# Reading a nanobody interface, one substitution at a time

The target is a Ryanodine receptor Ryr domain-containing protein from Phycisphaerales, and the chain used here may be only one domain of it.

Target sequence: MSRPRDVLPPDRLADAAEAALQAAVEFADHNNGAWVYPAALMGTPDQPDCLAPYTKWEIEQACEFLVRLGYIEKRAA

The binder is a nanobody, a single antibody domain that grips mainly through three loops, CDR1, CDR2 and CDR3. Its residues are numbered sequentially along the chain shown.

Starting binder sequence: QVQLQESGGGLVQAGGSLRLSCAVSGSSLKLVMVDWYRQAPGKQRELVASLLLSSFTKYADSVKGRFTITRDNAKNTVYLQMNSLKPEDTAVYYCHATFLSDDDPTTLVDYWGQGTQVTVSS

Backbone model:
């Protein structure tokens, strides 16, 4: 069943993606340039404040979107 | 219907500057990425600059420090400022825009401009 809850509105998705990239940049700044898949930060002690408005599911959708654009790599394996 | 109108190309002497524009019209879709590509005669099309969302930029090494991509949301226009131009920058420059669909935000839709010629003489 496809529900409105299963689909982020375009503006919300774009905002979540902005926050996800900002979180990765902030992480890299504090970790000698190390990149992190942004969804991996959700619910951890290292979660940046810019992610606070979003659920883990929303940030996961944002990361998948960024992968589809070819902007970040997915680390599934 | 989404339309991309490129402008600002032309003939310029080496060391000079040009600003390319890509005006986006006819869209209710969310614009999420704009790229500039170029294609020189006998060469493959290559990425020059990319603007993701509001501020995340990437540049080809060959143009880094000389070219700047920006967006003017009030005019719904994306610019490529090209400074310190070299004969090697001579190419047709293409705007490429990627949108999210309103009906299915997981779906990406992309459009290409027709291209604008940049010619840099030595």
């Amino acid at each position: 069943m496809s529900r409105p809850r299963d689909v982020l509105p375009p503006d919300r998705l774009a905002d979540a993606a902005e926050a996800a990239l900002q979180a990765a940049v902030e992480f890299a700044d504090h970790n000698n340039g190390a990149w992190v898949y942004p969804a991996a930060l959700m619910g951890t002690p290292d979660q940046p404040d810019c992610l606070a408005p979003y659920t883990k599911w929303e940030i996961e959708q944002a990361c998948e979107f960024l992968v589809r654009l070819g902007y970040i790599e997915k680390r599934a394996a | 219907q989404v339309q991309l109108q490129e402008s600002g190309g032309g003939l310029v002497q080496a060391g000079g500057s040009l600003r390319l524009s890509c005006a986006v019209s006819g869209s209710s879709l969310k614009l999420v990425m704009v790229d500039w590509y170029r294609q020189a005669p006998g060469k493959q099309r290559e990425l020059v600059a990319s603007l993701l969302l509001s501020s995340f930029t990437k540049y080809a090494d060959s143009v880094k420090g000389r070219f700047t991509i920006t967006r003017d949301n009030a005019k719904n226009t994306v610019y490529l400022q090209m400074n310190s131009l070299k004969p090697e920058d001579t190419a047709v420059y293409y705007c490429h825009a990627t949108f999210l669909s309103d009906d299915d935000p997981t779906t990406l839709v992309d459009y290409w401009g027709q291209g604008t010629q940049v010619t840099v003489s030595s």

The site is mostly helical. One stretch runs from the target's Pro10 to Leu21, and a second holds its Phe65, Arg68 and Leu69, with Val7 and Tyr71 in loops at the edges. Much of this surface is greasy, but Asp11 and Glu18 add negative charge and Arg68 adds positive charge.

In the starting model, CDR1 places the binder's Lys30 by the target's Asp11. CDR2 sets Leu52 and Leu53 against the helices and hydrogen-bonds Glu18 through Ser54 and Ser55. CDR3 adds Leu100 and Leu108. Structures and binding verdicts alike are computed here; nothing has been measured.

Each trial changes the baseline, the best design so far.

## Trial 1: serine 54 to lysine, with proline 105 to glutamate

In CDR2, the binder's Ser54 hydrogen-bonds the target's Glu18 through both backbone and side chain. In CDR3, Pro105 rests against the target's Val7. Predict the outcome of making both substitutions on complex formation with the target.

Complex formation is predicted to be essentially unaffected, so the baseline stays. Lys54 keeps the backbone hydrogen bond and adds a salt bridge to the target's Asp15, while Glu105 only grazes Val7. Perhaps the new charge pairing offsets the lost greasy contact.

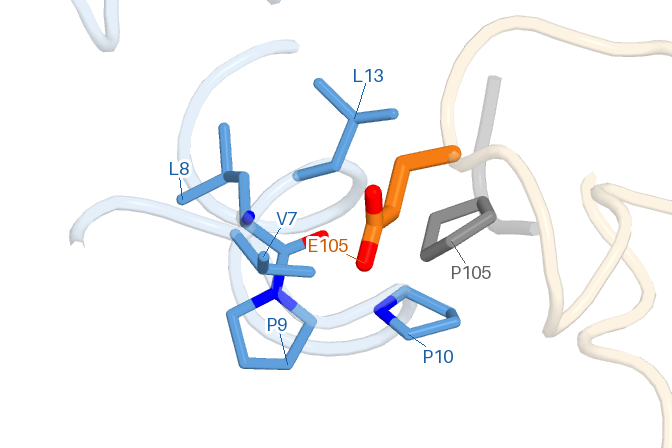
Proline 105 to glutamate near the target's Val7, Leu8 and Pro10, with the old side chain in gray, the new one in orange and the target's residues in blue. Throughout, dashed lines are the polar contacts of just the one model drawn; the description keeps to bonds found in a majority of the models.

## Trial 2: serine 50 to proline, with leucine 108 to isoleucine

Ser50, in CDR2, makes only glancing contact with the target's Tyr71. Leu108, in CDR3, sits against Phe65, Arg68 and Leu69. True or false: this pair of substitutions would boost the binder's affinity for the target.

False; predicted affinity drops sharply, and the baseline is kept. The model no longer places the binder reliably, so there are no new contacts to interpret. Proline's rigidity could disturb CDR2, but the two changes came together and neither can be blamed alone.

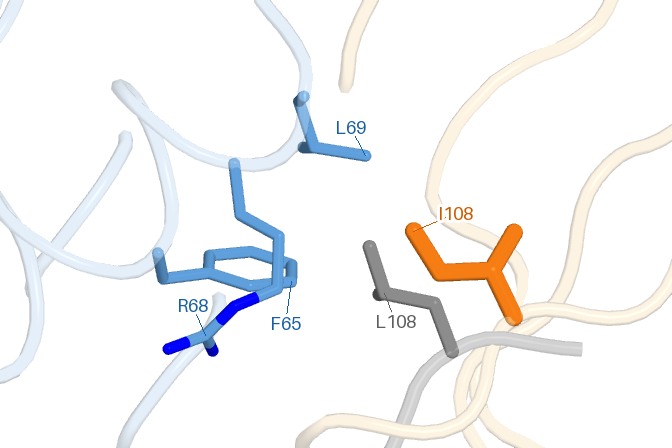
Leucine 108 to isoleucine beside the target's Phe65, Arg68 and Leu69.

## Trial 3: methionine 33 to leucine

Met33, in CDR1, lies against the target's Leu69. Characterise the effect of putting leucine here on binding to the target.

Favourable: predicted binding improves, and Leu33 enters the baseline. The new side chain meets Tyr71 instead of Leu69. Both residues are hydrophobic, so this swap of neighbours doesn't by itself explain the gain.

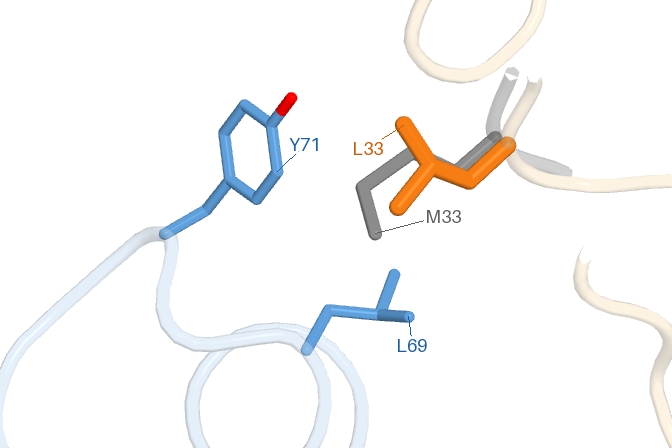
Methionine 33 to leucine near the target's Leu69 and Tyr71.

## Trial 4: leucine 33 to tyrosine

The same CDR1 position now holds Leu33, in contact with the target's Tyr71. If we make it tyrosine, do we lose affinity?

Yes, predicted affinity falls, and Leu33 stays. Tyr33 turns to Leu69, and the binder's neighbouring Val32 reaches that residue too, yet the added contacts don't help. Tyrosine's extra bulk and polar hydroxyl may suit this spot less well than leucine.

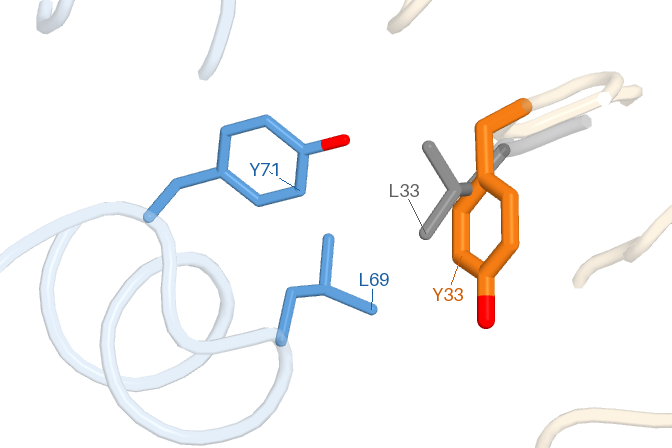
Leucine 33 to tyrosine near the target's Leu69 and Tyr71.

## Trial 5: serine 55 to threonine

Ser55, in CDR2, hydrogen-bonds the target's Glu18. Predict the outcome of a change to threonine on complex formation with the target.

It is predicted to leave complex formation about as it was, and the baseline doesn't move. Thr55 keeps the hydrogen bond, and the binder's Pro105 now touches Pro10. Threonine also carries a hydroxyl, which probably explains why so little changes.

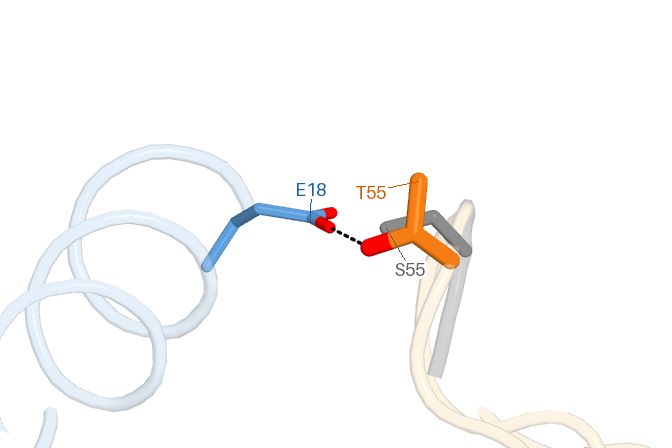
Serine 55 to threonine beside the target's Glu18.

## Trial 6: valine 109 to leucine

Val109 lies towards the end of CDR3 and has no lasting contact with the target. True or false: leucine here would boost the binder's affinity for the target.

False; predicted affinity stays level, and the baseline is unchanged. Leu109 makes no lasting contact either, so a slightly larger greasy side chain likely has little to act on.

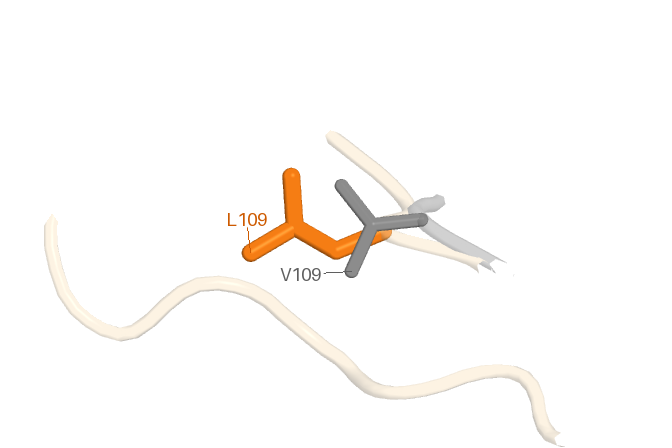
Valine 109 to leucine, with no target residue close enough to be drawn.

## Trial 7: leucine 100 to phenylalanine

Leu100, in CDR3, nestles among the target's Pro10, Leu13 and Phe65. Characterise the effect of phenylalanine here on binding to the target.

Unfavourable: predicted binding suffers, and Leu100 is retained. Phe100 meets the same three residues. Nearby, the binder's Pro105 gains a contact with Pro10 while Lys30 loses its own. The larger ring may fit this pocket less comfortably, though the contacts don't settle the matter.

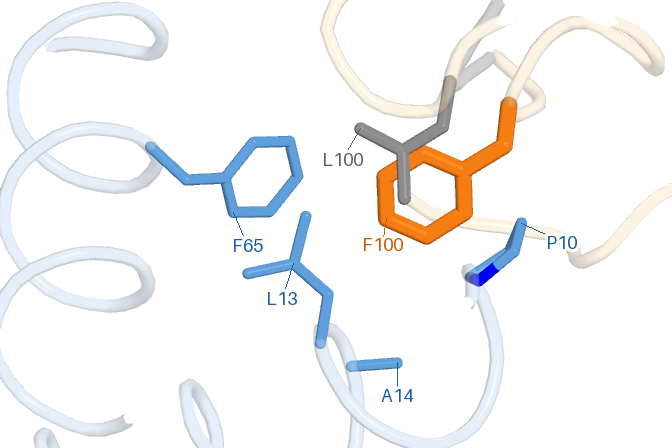
Leucine 100 to phenylalanine among the target's Pro10, Leu13, Ala14 and Phe65.

## Trial 8: aspartate 104 to glutamate, with leucine 108 to proline

Both positions are in CDR3. Asp104 has no steady contact with the target, while Leu108 touches Phe65 and Leu69. If we make both substitutions, do we lose affinity?

No, predicted affinity is roughly kept, though the baseline remains the reference. Glu104 just reaches Val7, and Pro108 leaves the surface. Lys30's contact with Pro10 and Ser55's hydrogen bond to Glu18 vanish as well. The contacts don't explain how the pair holds level.

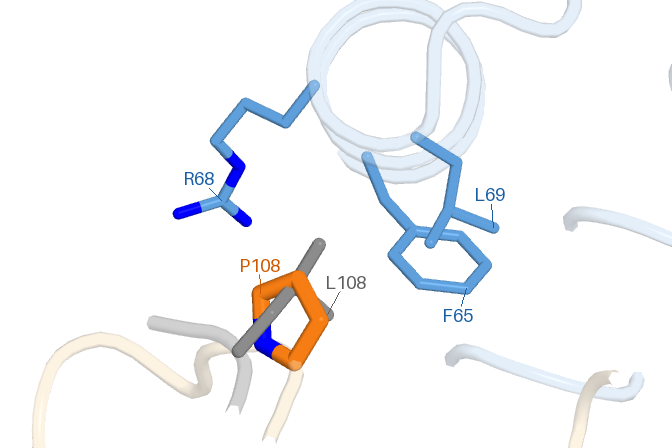
Leucine 108 to proline near the target's Phe65, Arg68 and Leu69.

## Trial 9: leucine 52 to phenylalanine

Leu52, in CDR2, sits between the target's Leu21 and Tyr71. Predict the outcome of phenylalanine here on complex formation with the target.

Complex formation is predicted to be favoured, and Phe52 joins Leu33 in the baseline. The ring touches Leu21, Phe65, Leu66, Leu69 and Tyr71, although Leu33 loses its contact with Tyr71. A larger aromatic side chain probably covers more of this greasy patch.

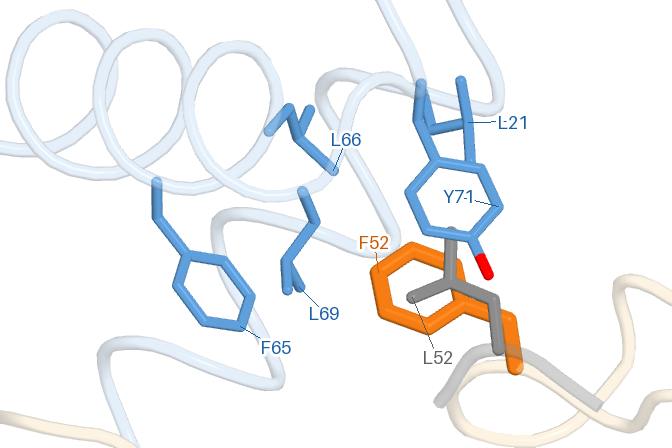
Leucine 52 to phenylalanine among the target's Leu21, Phe65, Leu66, Leu69 and Tyr71.

## Trial 10: phenylalanine 52 to valine

Phe52 now spans those same five target residues. True or false: valine in its place would boost the binder's affinity for the target.

False; predicted affinity goes down by a wide margin, so Phe52 stays. Val52 reaches only Tyr71. It is still hydrophobic, which suggests that size matters here as well as greasiness.

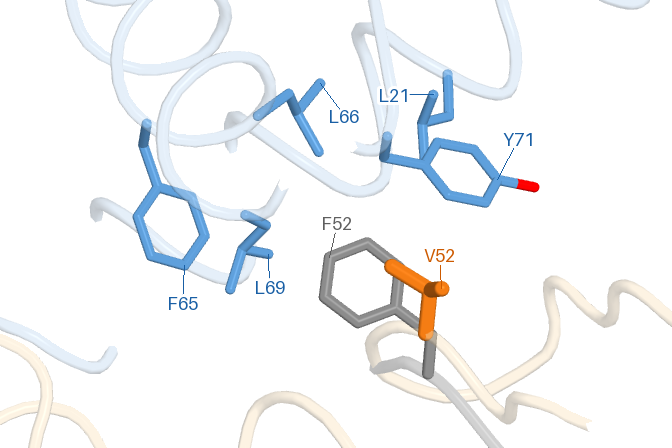
Phenylalanine 52 to valine near the target's Leu21, Phe65, Leu66, Leu69 and Tyr71.

## Trial 11: leucine 53 to threonine

Next door in CDR2, Leu53 rests on the target's Ala14, Ala17 and Glu18. Characterise the effect of threonine here on binding to the target.

Strongly unfavourable: predicted binding suffers badly, and the baseline keeps Leu53. Thr53 touches only Glu18, and Ser54 loses its backbone hydrogen bond to that residue. New contacts from Leu33, Ser50 and Phe52 don't compensate. A smaller, more polar side chain likely covers the alanines poorly.

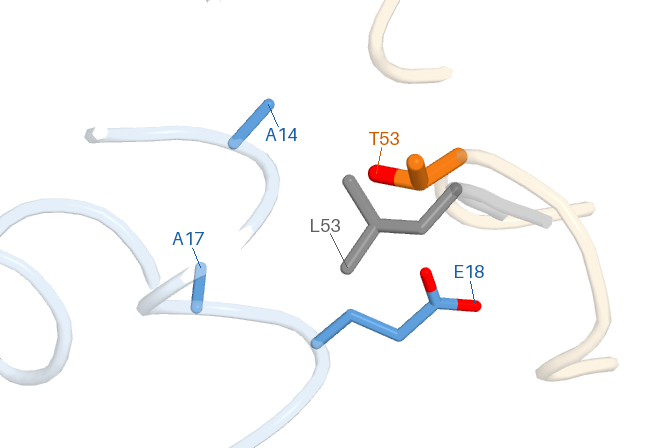
Leucine 53 to threonine against the target's Ala14, Ala17 and Glu18.

## Trial 12: serine 55 to arginine

Ser55 still hydrogen-bonds the target's Glu18. If we make it arginine, do we lose affinity?

No, predicted affinity is about the same, and the baseline stands. Arg55 forms a salt bridge with Glu18 in place of the hydrogen bond. Opposite charges suit each other, so one polar link may simply be replacing another.

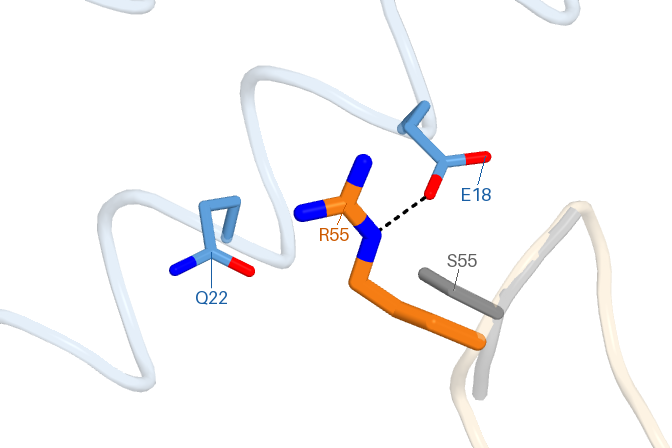
Serine 55 to arginine near the target's Glu18 and Gln22.

## Trial 13: threonine 106 to glutamine

Thr106, in CDR3, only skims the target's Leu8. Predict the outcome of glutamine here on complex formation with the target.

Complex formation is predicted to be nearly unaffected, and the baseline keeps Thr106. Gln106 lies against Val7, and its side chain hydrogen-bonds the backbone of Leu8. The binder's Asp102 also gains a contact with Pro10. These additions, reasonable for a longer polar side chain, bring no clear predicted gain.

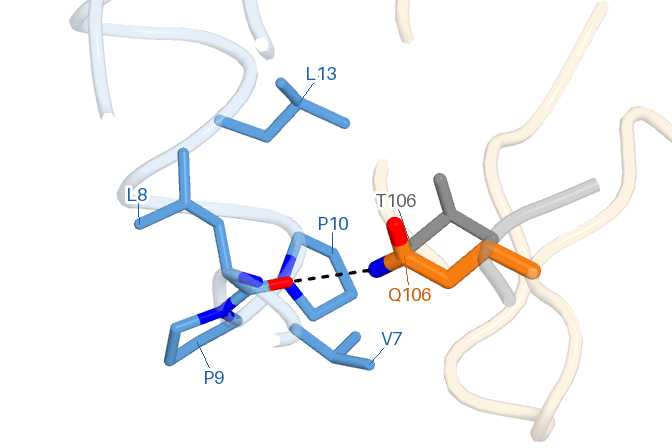
Threonine 106 to glutamine near the target's Val7, Leu8, Pro10 and Leu13.

## Trial 14: phenylalanine 52 to alanine, with aspartate 104 to glutamate

Phe52 covers its five-residue greasy patch, while Asp104, in CDR3, brushes the target's Val7. True or false: making both substitutions would boost the binder's affinity for the target.

False; predicted affinity falls heavily, and the baseline is kept. Ala52 retains only Tyr71, while Glu104 settles on Val7. Leu33 and Ser50 gain contacts, but Ser55 loses its hydrogen bond to Glu18. The small alanine is a likely contributor, though the pair isn't separated here.

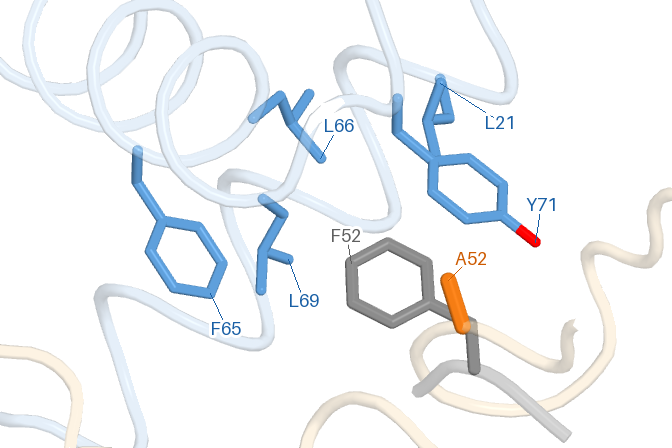
Phenylalanine 52 to alanine near the target's Leu21, Phe65, Leu66, Leu69 and Tyr71.

## Trial 15: threonine 107 to serine

Thr107, in CDR3, has no lasting contact with the target. Characterise the effect of serine here on binding to the target.

Neutral: predicted binding is practically unaltered, and so is the baseline. Ser107 stays clear of the target too. The change is small and keeps the hydroxyl, so a muted effect is unsurprising.

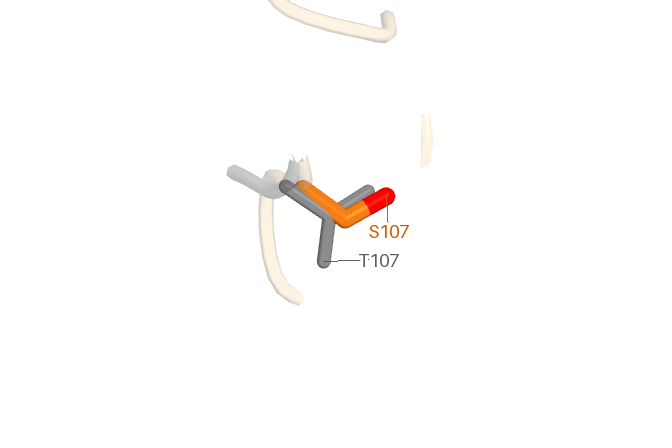
Threonine 107 to serine, with no target residue close enough to be drawn.

## Trial 16: leucine 53 to arginine

Leu53 still covers the target's Ala14, Ala17 and Glu18. If we make it arginine, do we lose affinity?

Yes, predicted affinity falls a long way, and Leu53 remains. Arg53 forms salt bridges with Asp15 and Glu18 but loses Ala17, and both of Ser54's hydrogen bonds to Glu18 disappear. The new charge pairs apparently don't repay the loss of a greasy side chain and its neighbour's bonds.

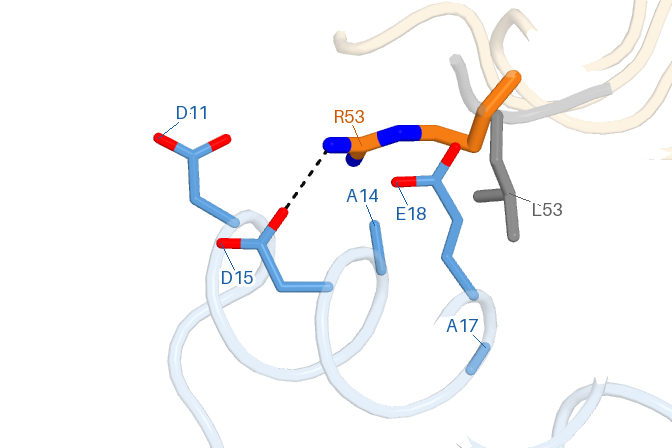
Leucine 53 to arginine near the target's Asp11, Ala14, Asp15, Ala17 and Glu18.

## Trial 17: aspartate 104 to asparagine

In CDR3, Asp104 makes slight contact with the target's Val7. Predict the outcome of asparagine here on complex formation with the target.

It is predicted to leave complex formation much as before, and the baseline holds. Asn104 sits more firmly against Val7. The negative charge is gone, but in this baseline it has no steady salt bridge to lose.

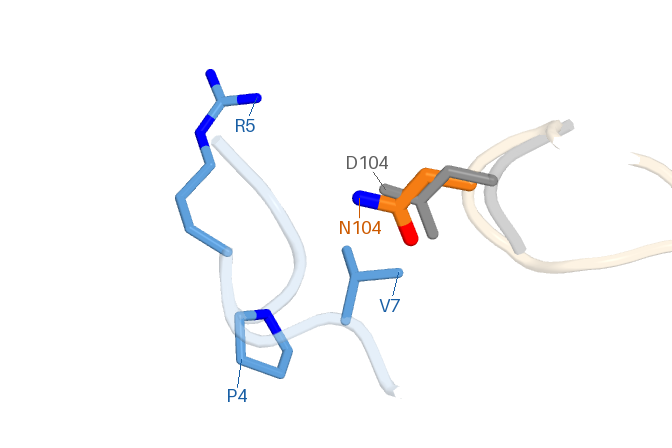
Aspartate 104 to asparagine near the target's Pro4, Arg5 and Val7.

## Trial 18: proline 105 to glutamate, with threonine 106 to glutamine

In the current baseline, Pro105 has no steady contact with the target and Thr106 only skims Leu8. True or false: making both substitutions would boost the binder's affinity for the target.

True, predicted affinity goes up, and both changes enter the baseline. Glu105 comes within slight reach of Arg68, and Gln106 meets Val7 while its backbone hydrogen-bonds Arg68. Asp102 now touches Pro10 and forms a salt bridge with Arg5. Added negative charge near a positive patch may help, but glutamate 105 isn't tested alone, so the credit belongs to the pair.

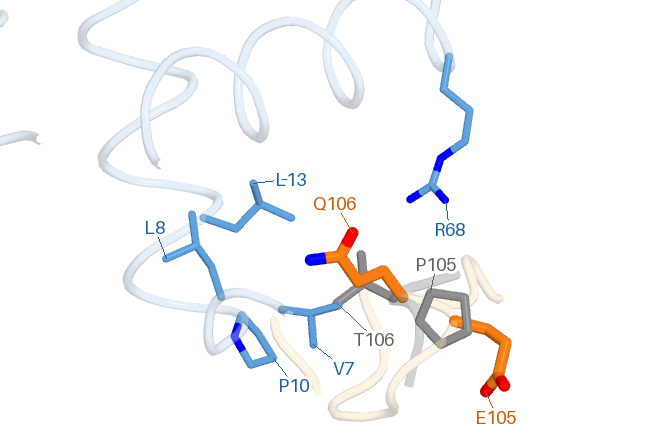
Proline 105 to glutamate and threonine 106 to glutamine near the target's Val7, Leu8, Pro10, Leu13 and Arg68.

## Trial 19: leucine 100 to methionine

Leu100 still sits among the target's Pro10, Leu13 and Phe65. Characterise the effect of methionine here on binding to the target.

Unfavourable: predicted binding suffers, and the baseline keeps Leu100. Met100 touches the same three residues, but Asp102 and Asp104 lose their salt bridges to Arg5. Gln106's new hydrogen bond to the backbone of Leu8 doesn't make up for it. Why a change at 100 unsettles those aspartates isn't clear from the contacts.

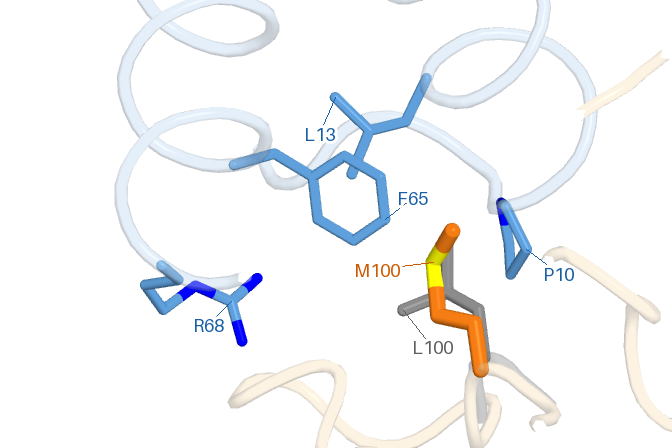
Leucine 100 to methionine near the target's Pro10, Leu13, Phe65 and Arg68.

## What this target wants from a binder

The best design carries leucine 33, phenylalanine 52, glutamate 105 and glutamine 106, and is predicted to bind far better than the start.

Final binder sequence: QVQLQESGGGLVQAGGSLRLSCAVSGSSLKLVLVDWYRQAPGKQRELVASLFLSSFTKYADSVKGRFTITRDNAKNTVYLQMNSLKPEDTAVYYCHATFLSDDDEQTLVDYWGQGTQVTVSS

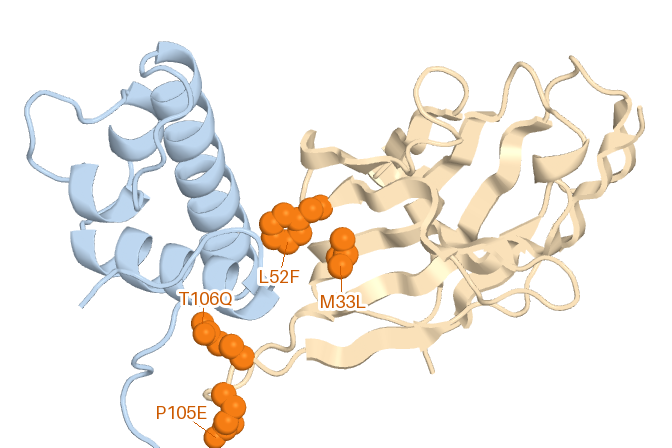
The whole final complex, with the target in pale blue, the binder in pale orange, and the side chains that differ from the start as orange spheres.

The predictions favor a greasy CDR2 core. Position 52 wants a large aromatic side chain over the target's Leu21, Leu66, Leu69 and Tyr71; valine is far worse, as is alanine when paired with another change. Position 53 wants leucine against Ala14 and Ala17. Neither threonine nor arginine replaces it, even though arginine finds acidic partners.

Leucine is also the best choice tried at 33 and at 100. Methionine and tyrosine trail it at 33, as do methionine and phenylalanine at 100, for reasons the contacts only partly show.

Around Glu18, polar side chains serve well. Position 55 accepts serine, threonine or arginine, and lysine at 54 is tolerated alongside a change at 105. Lys30 pairs with Asp11 in the final model, but no trial tests it.

At the Arg5 and Arg68 end, the predictions favor acidic and polar CDR3 residues: Asp102 and Asp104 pair with Arg5, and glutamate 105 with glutamine 106 helps as a pair. Asparagine at 104 is neutral, but it is tried before that salt bridge appears.

Position 108 stays uncertain, since both of its changes came with others. Changes at 107 and 109, away from the target, do little. Above all, avoid shrinking position 52 or trading away the leucine at 53 for polarity or charge.